# Design review: a minibinder against a Coprobacillaceae sigma factor-like helix-turn-helix DNA-binding protein

Target sequence: MDIYRQIVNMGIDQLIDTSSLIQNIKKREMISYMEQCLLHLTQKQKTRIYKYYYQGKTKVSIAKEENVSEGAIRKSLSQSIYQLRKMMYVYLR

Starting binder: MEEEEKEEKDEFIAKILAQLVYATIDDILDLLEEIDEVDEEDIEFLKDIEEIAGDIAEEGKDEESLEKLLRILAIVQAYEDEVLEKIKKKKKKQ

The two are predicted to dock like this:
């Protein structure tokens, strides 16, 4: 496994600096692309991600605020992360 | 004021990128378990990557931190592809 061997031999910090997997990506393009990916989420999804991951609210607290079950919040967050991963996978290839 | 808003956005994006890394690593571990090839060294290796991503997301409030997180995400996604290819080769040999 080339990636595994490279990390073992070089360390992840050094591999991050020297990796050819993401060549020529400018900081401005990265931020713009993440913003575009977030726009593909619904407003409810974006709000829940912001409350949970940025504001540090609990899933229970968010569920109470929105009058939904905790399970609905958990599933919404998981689906949002899954969607963002798929979009980033396409971008990074 | 504009600088505060940019810093807040970068912090949010950094936290999201770290979450994407964590989710990718979880999938890699699931794939390795599927073919009965997960061991303690693999777990420690992947957990070290998670810790590095988490540290960058907690300390980083600039575009350099976002670039590092994006590079980590690309690395773990490439590793996931390698694991998927290993699974294909194993099935082909049977």
């Amino acid at each position: 496994m080339d990636i595994y061997r490279q990390i073992v031999n070089m360390g992840i910090d050094q591999l991050i600096d020297t990796s050819s997997l993401i060549q020529n990506i400018k900081k401005r393009e990265m931020i713009s692309y993440m913003e575009q990916c977030l726009l593909h989420l619904t407003q409810k999804q974006k709000t829940r991600i912001y409350k949970y991951y940025y504001q540090g609210k609990t899933k229970v607290s968010i569920a109470k605020e929105e009058n939904v079950s905790e399970g609905a919040i958990r599933k919404s967050l998981s689906q949002s992360i899954y969607q963002l991963r798929k979009m980033m996978y396409v971008y990074l290839r | 004021m504009e600088e505060e808003e940019k810093e807040e956005k970068d912090e949010f994006i950094a936290k999201i990128l770290a979450q994407l890394v964590y989710a990718t690593i979880d999938d890699i571990l699931d794939l390795l378990e599927e073919i009965d090839e997960v061991d303690e060294e693999d777990i420690e290796f992947l957990k070290d990557i998670e810790e590095i991503a988490g540290d960058i997301a907690e300390e980083g409030k600039d575009e350099e931190s976002l670039e590092k997180l994006l590079r980590i995400l690309a690395i773990v996604q490439a590793y996931e592809d390698e694991v998927l290819e290993k699974i294909k080769k194993k099935k082909k040999k049977q």

All structures and changes in binding described here were predicted computationally, and none was confirmed by measurement.

## 1. Q19I + K68H

Binder Q19, in helix 1, lay against target Y53, and K68, in helix 3, against target I16. In this variant, the predicted interaction was greatly weakened, so the starting design stayed. I19 added target I81, but H68 had no steady partner, and binder E8 and I52 lost contacts. Those losses may have outweighed the gain.

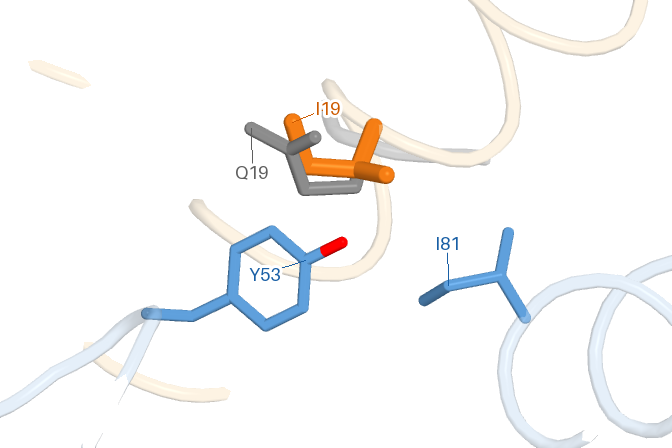
Q19I beside target Y53 and I81, with the old side chain gray, the new one orange and target residues blue. Dashes in these pictures mark polar contacts in a single prediction; the text follows the consensus of the predictions, so the two can differ.

## 2. L66V + K68R + E80V

In helix 3, L66 touched target I31, K68 touched target I16, and E80 formed a salt bridge with target R85. For this binder, the set was predicted to be roughly binding-neutral and was not kept. V66 and R68 only grazed the target, and V80 lost the salt bridge, which therefore seemed dispensable.

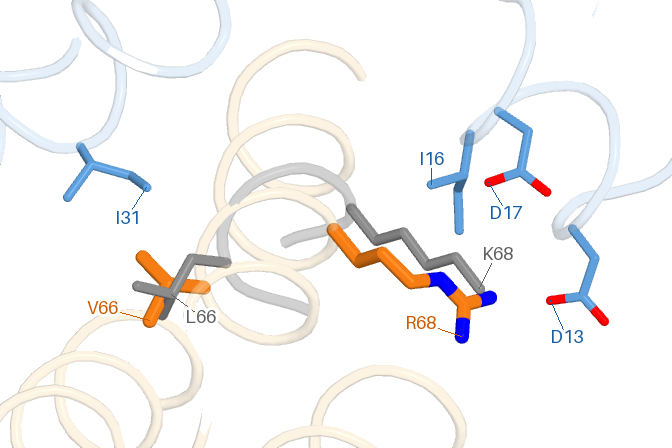
L66V and K68R with target D13, I16, D17 and I31.

## 3. F12I + E63L + Y79F

Binder F12 rested on target I49, Y50 and Y54, E63 on target K27 and I31, and Y79 on target I3 and Y4. The prediction was that this candidate weakened binding greatly, and it was dropped. L63 kept its partners, while I12 lost target I49 and F79 lost target I3. A shorter, branched side chain may have fitted position 12 poorly, though its effect was not isolated.

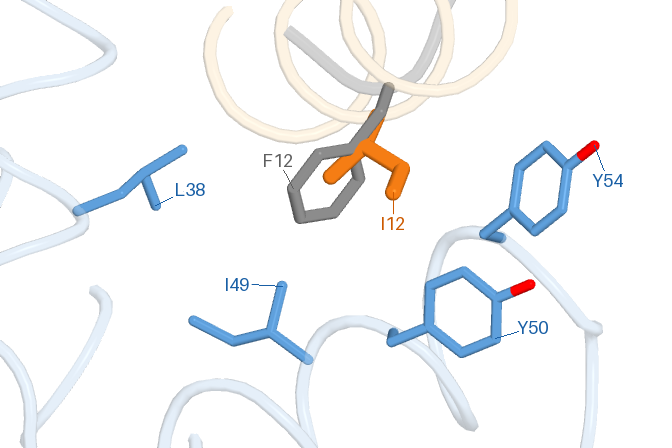
F12I with target L38, I49, Y50 and Y54.

## 4. I13L + A23Q

In helix 1, I13 touched target M34 and A23 touched target R85. The modelled interaction was strengthened, making this the best design so far. L13 added target E35. Q23 hydrogen-bonded to target S78 and R85 and to the backbone of S78 and Y82, while lying against I81, Y82 and R85. Glutamine's reach and amide group probably helped, although L13 may have shared the credit.

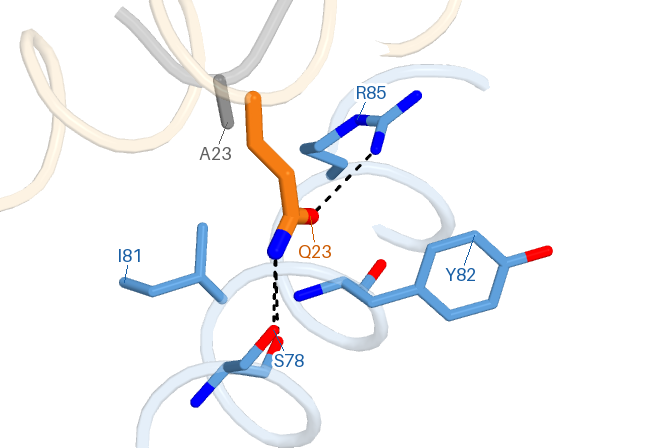
A23Q with target S78, I81, Y82 and R85.

## 5. E67I + L73M

Binder E67 formed a salt bridge with target K27 and touched M30, while binder L73 met target M88 and L92. The pair was computed to be about neutral for binding and was not carried forward. I67 traded the salt bridge for contact with target I31, and M73 exchanged target M88 for R85. These trades may have balanced out.

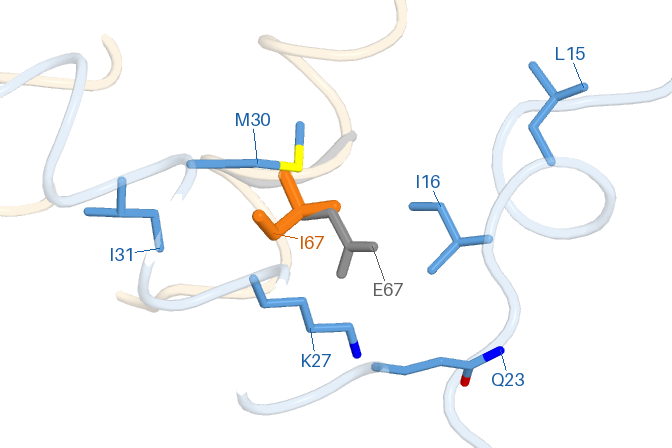
E67I with target L15, I16, Q23, K27, M30 and I31.

## 6. D27S + E67N + L70Q

Binder D27 and E67 formed salt bridges with target R85 and K27 respectively, and L70 leaned on target M30. Binding was expected to be much weaker, and the candidate was set aside. Both bridges disappeared, as did the hydrogen bond from binder T24 to target R85. Reduced pairing with that arginine, or polar Q70 against nonpolar target M30 and L92, could explain the decline.

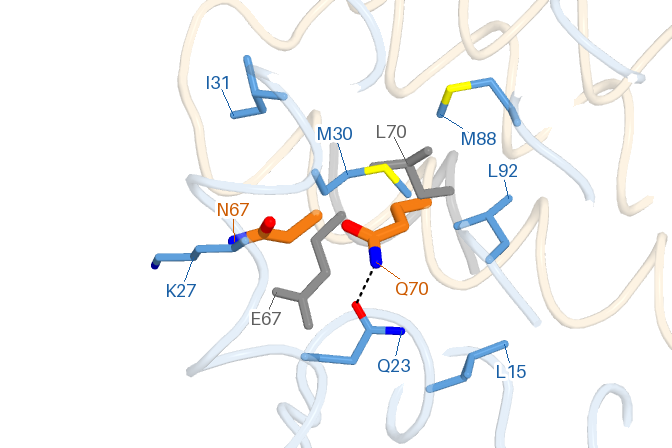
L70Q and E67N with target residues including K27, M30, I31 and L92.

## 7. L20M + E82R

Binder L20 sat against target I81, L84 and R85, and E82 against target Y4. In this variant, the predicted interaction was strengthened, and it became the best design so far. M20 kept those partners and also reached target M34 and M88, whereas R82 merely brushed target D2 and I3. Longer, flexible methionine plausibly filled the hydrophobic site better, though neither substitution was tried alone.

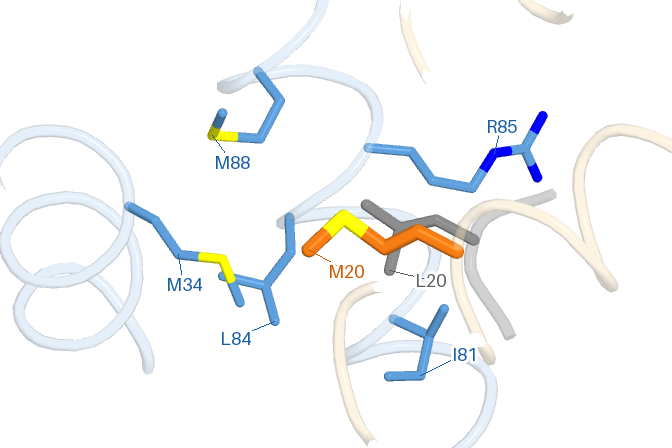
L20M with target M34, I81, L84, R85 and M88.

## 8. T24S + I72E

Binder T24 hydrogen-bonded to target R85, and I72 touched target I16. The pair was roughly binding-neutral in the prediction and was not adopted. The pose shifted and E72 had no lasting contact. S24 retained the hydrogen bond, suggesting that a hydroxyl was enough there.

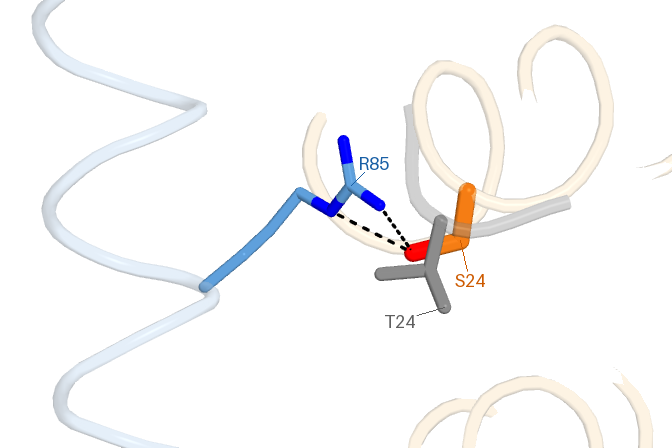
T24S with target R85.

## 9. F12M + A74D

Binder F12 contacted target I49, Y53 and Y54, and A74 contacted target L92. The prediction was that these substitutions left binding essentially unchanged, and they were not kept. M12 held both tyrosines but lost target I49, while D74 formed a salt bridge with target R93. Either the bridge compensated or the lost contact mattered little.

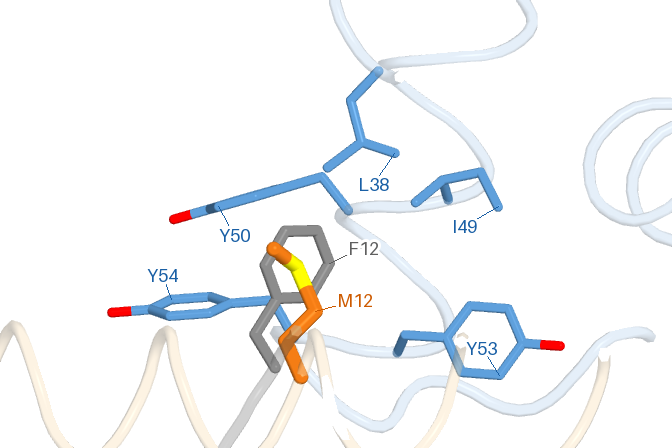
F12M with target L38, I49, Y50, Y53 and Y54.

## 10. F12Y + M20Y + Q23D

Along helix 1, F12 met target I49, Y53 and Y54, M20 occupied the site around target L84, and Q23 bonded to target S78, Y82 and R85. The computed interaction was greatly weakened, and the candidate was discarded. No reliable pose emerged, so contacts could not explain the result. Tyrosine may have crowded position 20, and aspartate lacks glutamine's reach and side-chain hydrogen-bond donor.

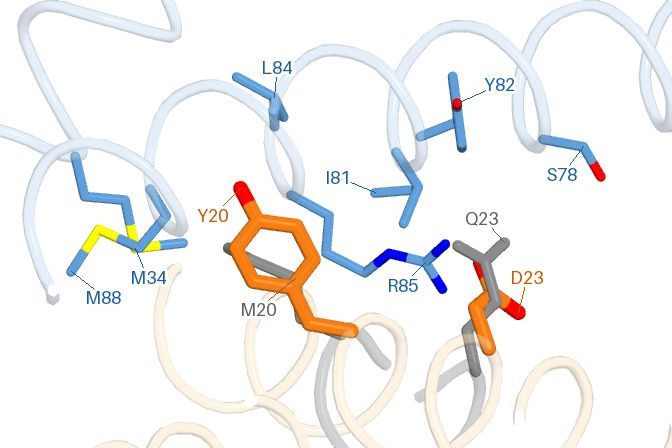
M20Y and Q23D with target M34, S78, I81, Y82, L84, R85 and M88.

## 11. M20R + R71E

Binder M20 lay among target M34, I81, L84, R85 and M88, while R71 only skimmed target I16. For this binder, the pair was predicted to hinder binding severely and was rejected. The binder could not be placed with confidence. One plausible cause was arginine's positive charge entering a mostly nonpolar site beside target R85.

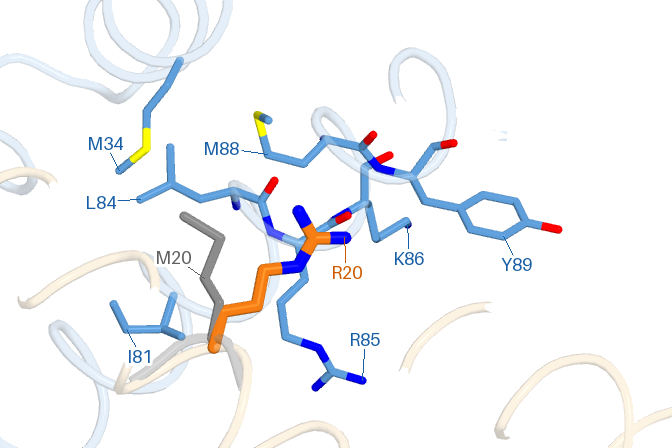
M20R laid onto the earlier design's pose, with target residues including M34, I81, L84, R85 and M88.

## 12. I16N + F45W + I72K

Binder I16 touched target M34, I49 and Y53, F45 in helix 2 touched target I7 and V8, and I72 touched the target's own I16. Predicted binding was far weaker, so the best design so far stood. The pose was too uncertain to assign contacts. Polar asparagine on a hydrophobic surface was a possible cause, as was tryptophan's bulk.

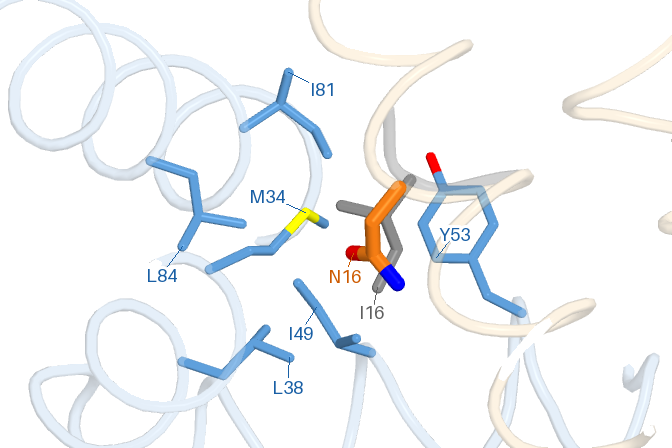
I16N laid onto the earlier design's pose, with target M34, L38, I49, Y53, I81 and L84.

## 13. E8K + L70M + K86Y

Binder E8 hydrogen-bonded to target Y54, L70 touched target M30 and I31, and K86 had no steady partner. The modelled interaction was strengthened, and this candidate became the best design so far. K8 lay against target Y54 without the hydrogen bond, Y86 stayed unengaged, and M70 added target M34 and M88. The contacts pointed to methionine extending the hydrophobic packing, without proving it responsible.

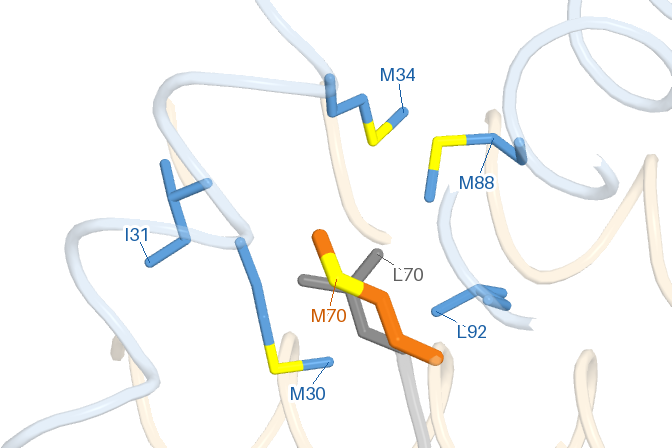
L70M with target M30, I31, M34, M88 and L92.

## 14. K8E + Q23A + R82I

Binder K8 touched target Y54, Q23 bonded to target S78, Y82 and R85, and R82 touched target Y4. The set was predicted to hinder binding and was not kept. E8 regained its hydrogen bond and I82 met target I3, but A23 retained only a contact with target R85. Losing glutamine's hydrogen bonds was the likeliest cost, consistent with candidate 4.

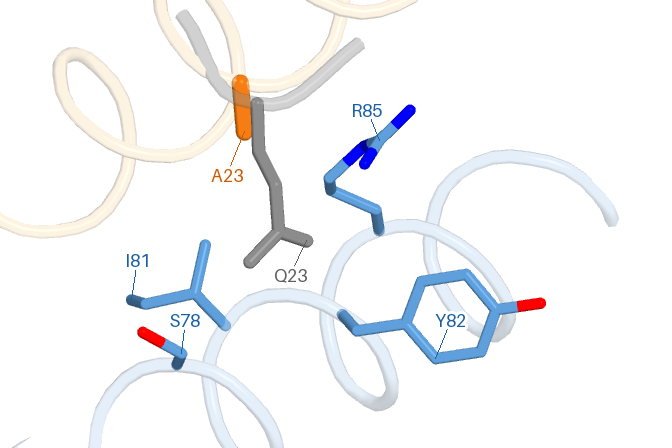
Q23A with target S78, I81, Y82 and R85.

## 15. L73R + A74G + Y79N

In helix 3, L73 met target M88 and L92, A74 met target L92, and Y79 met target Y4 and V8. The prediction was that binding weakened sharply, and the candidate was dropped. The pose moved, and all three positions lost steady contact. Removing nonpolar surface probably loosened this helix's hold, and glycine may also have destabilized it.

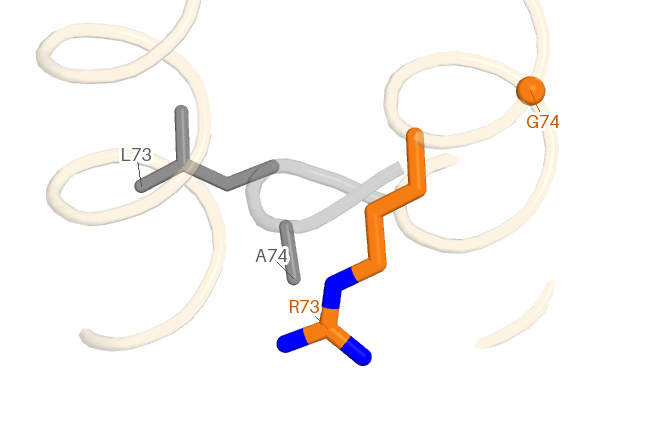
L73R and A74G with the old binder laid onto the new pose and no target residue near enough to draw.

## 16. Q19D + E80Y

Binder Q19 lay against target Y53 and I81, and E80 paired with target R85. In this variant, the predicted interaction was roughly preserved, and the substitutions were not adopted. D19 kept both partners and added a hydrogen bond to target Y53. Y80 lost the salt bridge, which again appeared expendable.

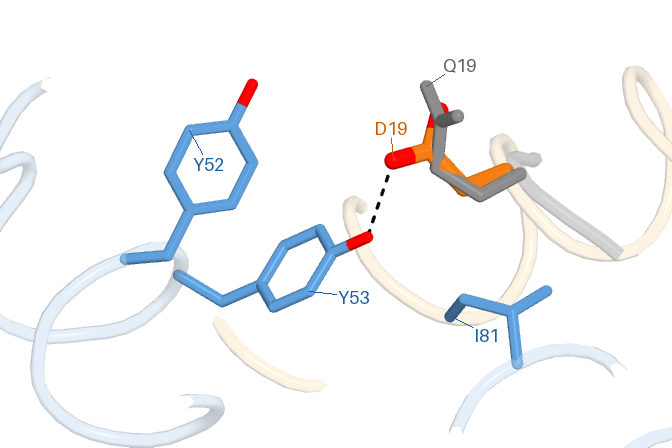
Q19D with target Y52, Y53 and I81.

## The final design

Candidate 13 was best overall, carrying E8K + I13L + L20M + A23Q + L70M + E82R + K86Y. Its predicted binding was far better than the starting design's.

Final sequence: MEEEEKEKKDEFLAKILAQMVYQTIDDILDLLEEIDEVDEEDIEFLKDIEEIAGDIAEEGKDEESLEKLMRILAIVQAYEDRVLEYIKKKKKKQ

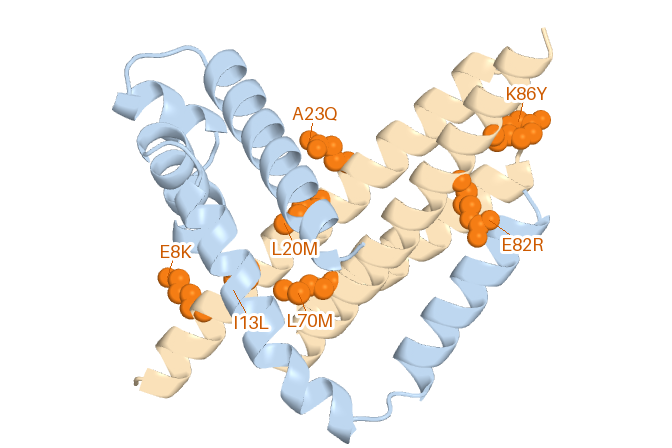
The final complex, with the target pale blue, the binder pale orange and side chains that differ from the start as orange spheres.

## What this target wants from a binder

Binder helices 1 and 3 carried most of the interface. Because substitutions always came in groups, preferences at single positions remain inferences.

The predictions favored flexible, nonpolar methionine at binder positions 20 and 70, both reaching target M34 and M88. They also favored glutamine at 23, bonding to target S78, Y82 and R85. A hydroxyl at binder 24 and an acid at 27 engaged the same arginine, whereas the acid at 80 was replaceable. Hydrophobic side chains at binder 12 and 16 covered the patch around target Y53, while binder 73 met target L92 and aromatic 79 met target Y4.

The predictions disfavored candidates with arginine or tyrosine at binder 20, alanine or aspartate at 23, isoleucine at 12 or 19, or strongly polar or charged replacements at 16, 70, 73 and 79.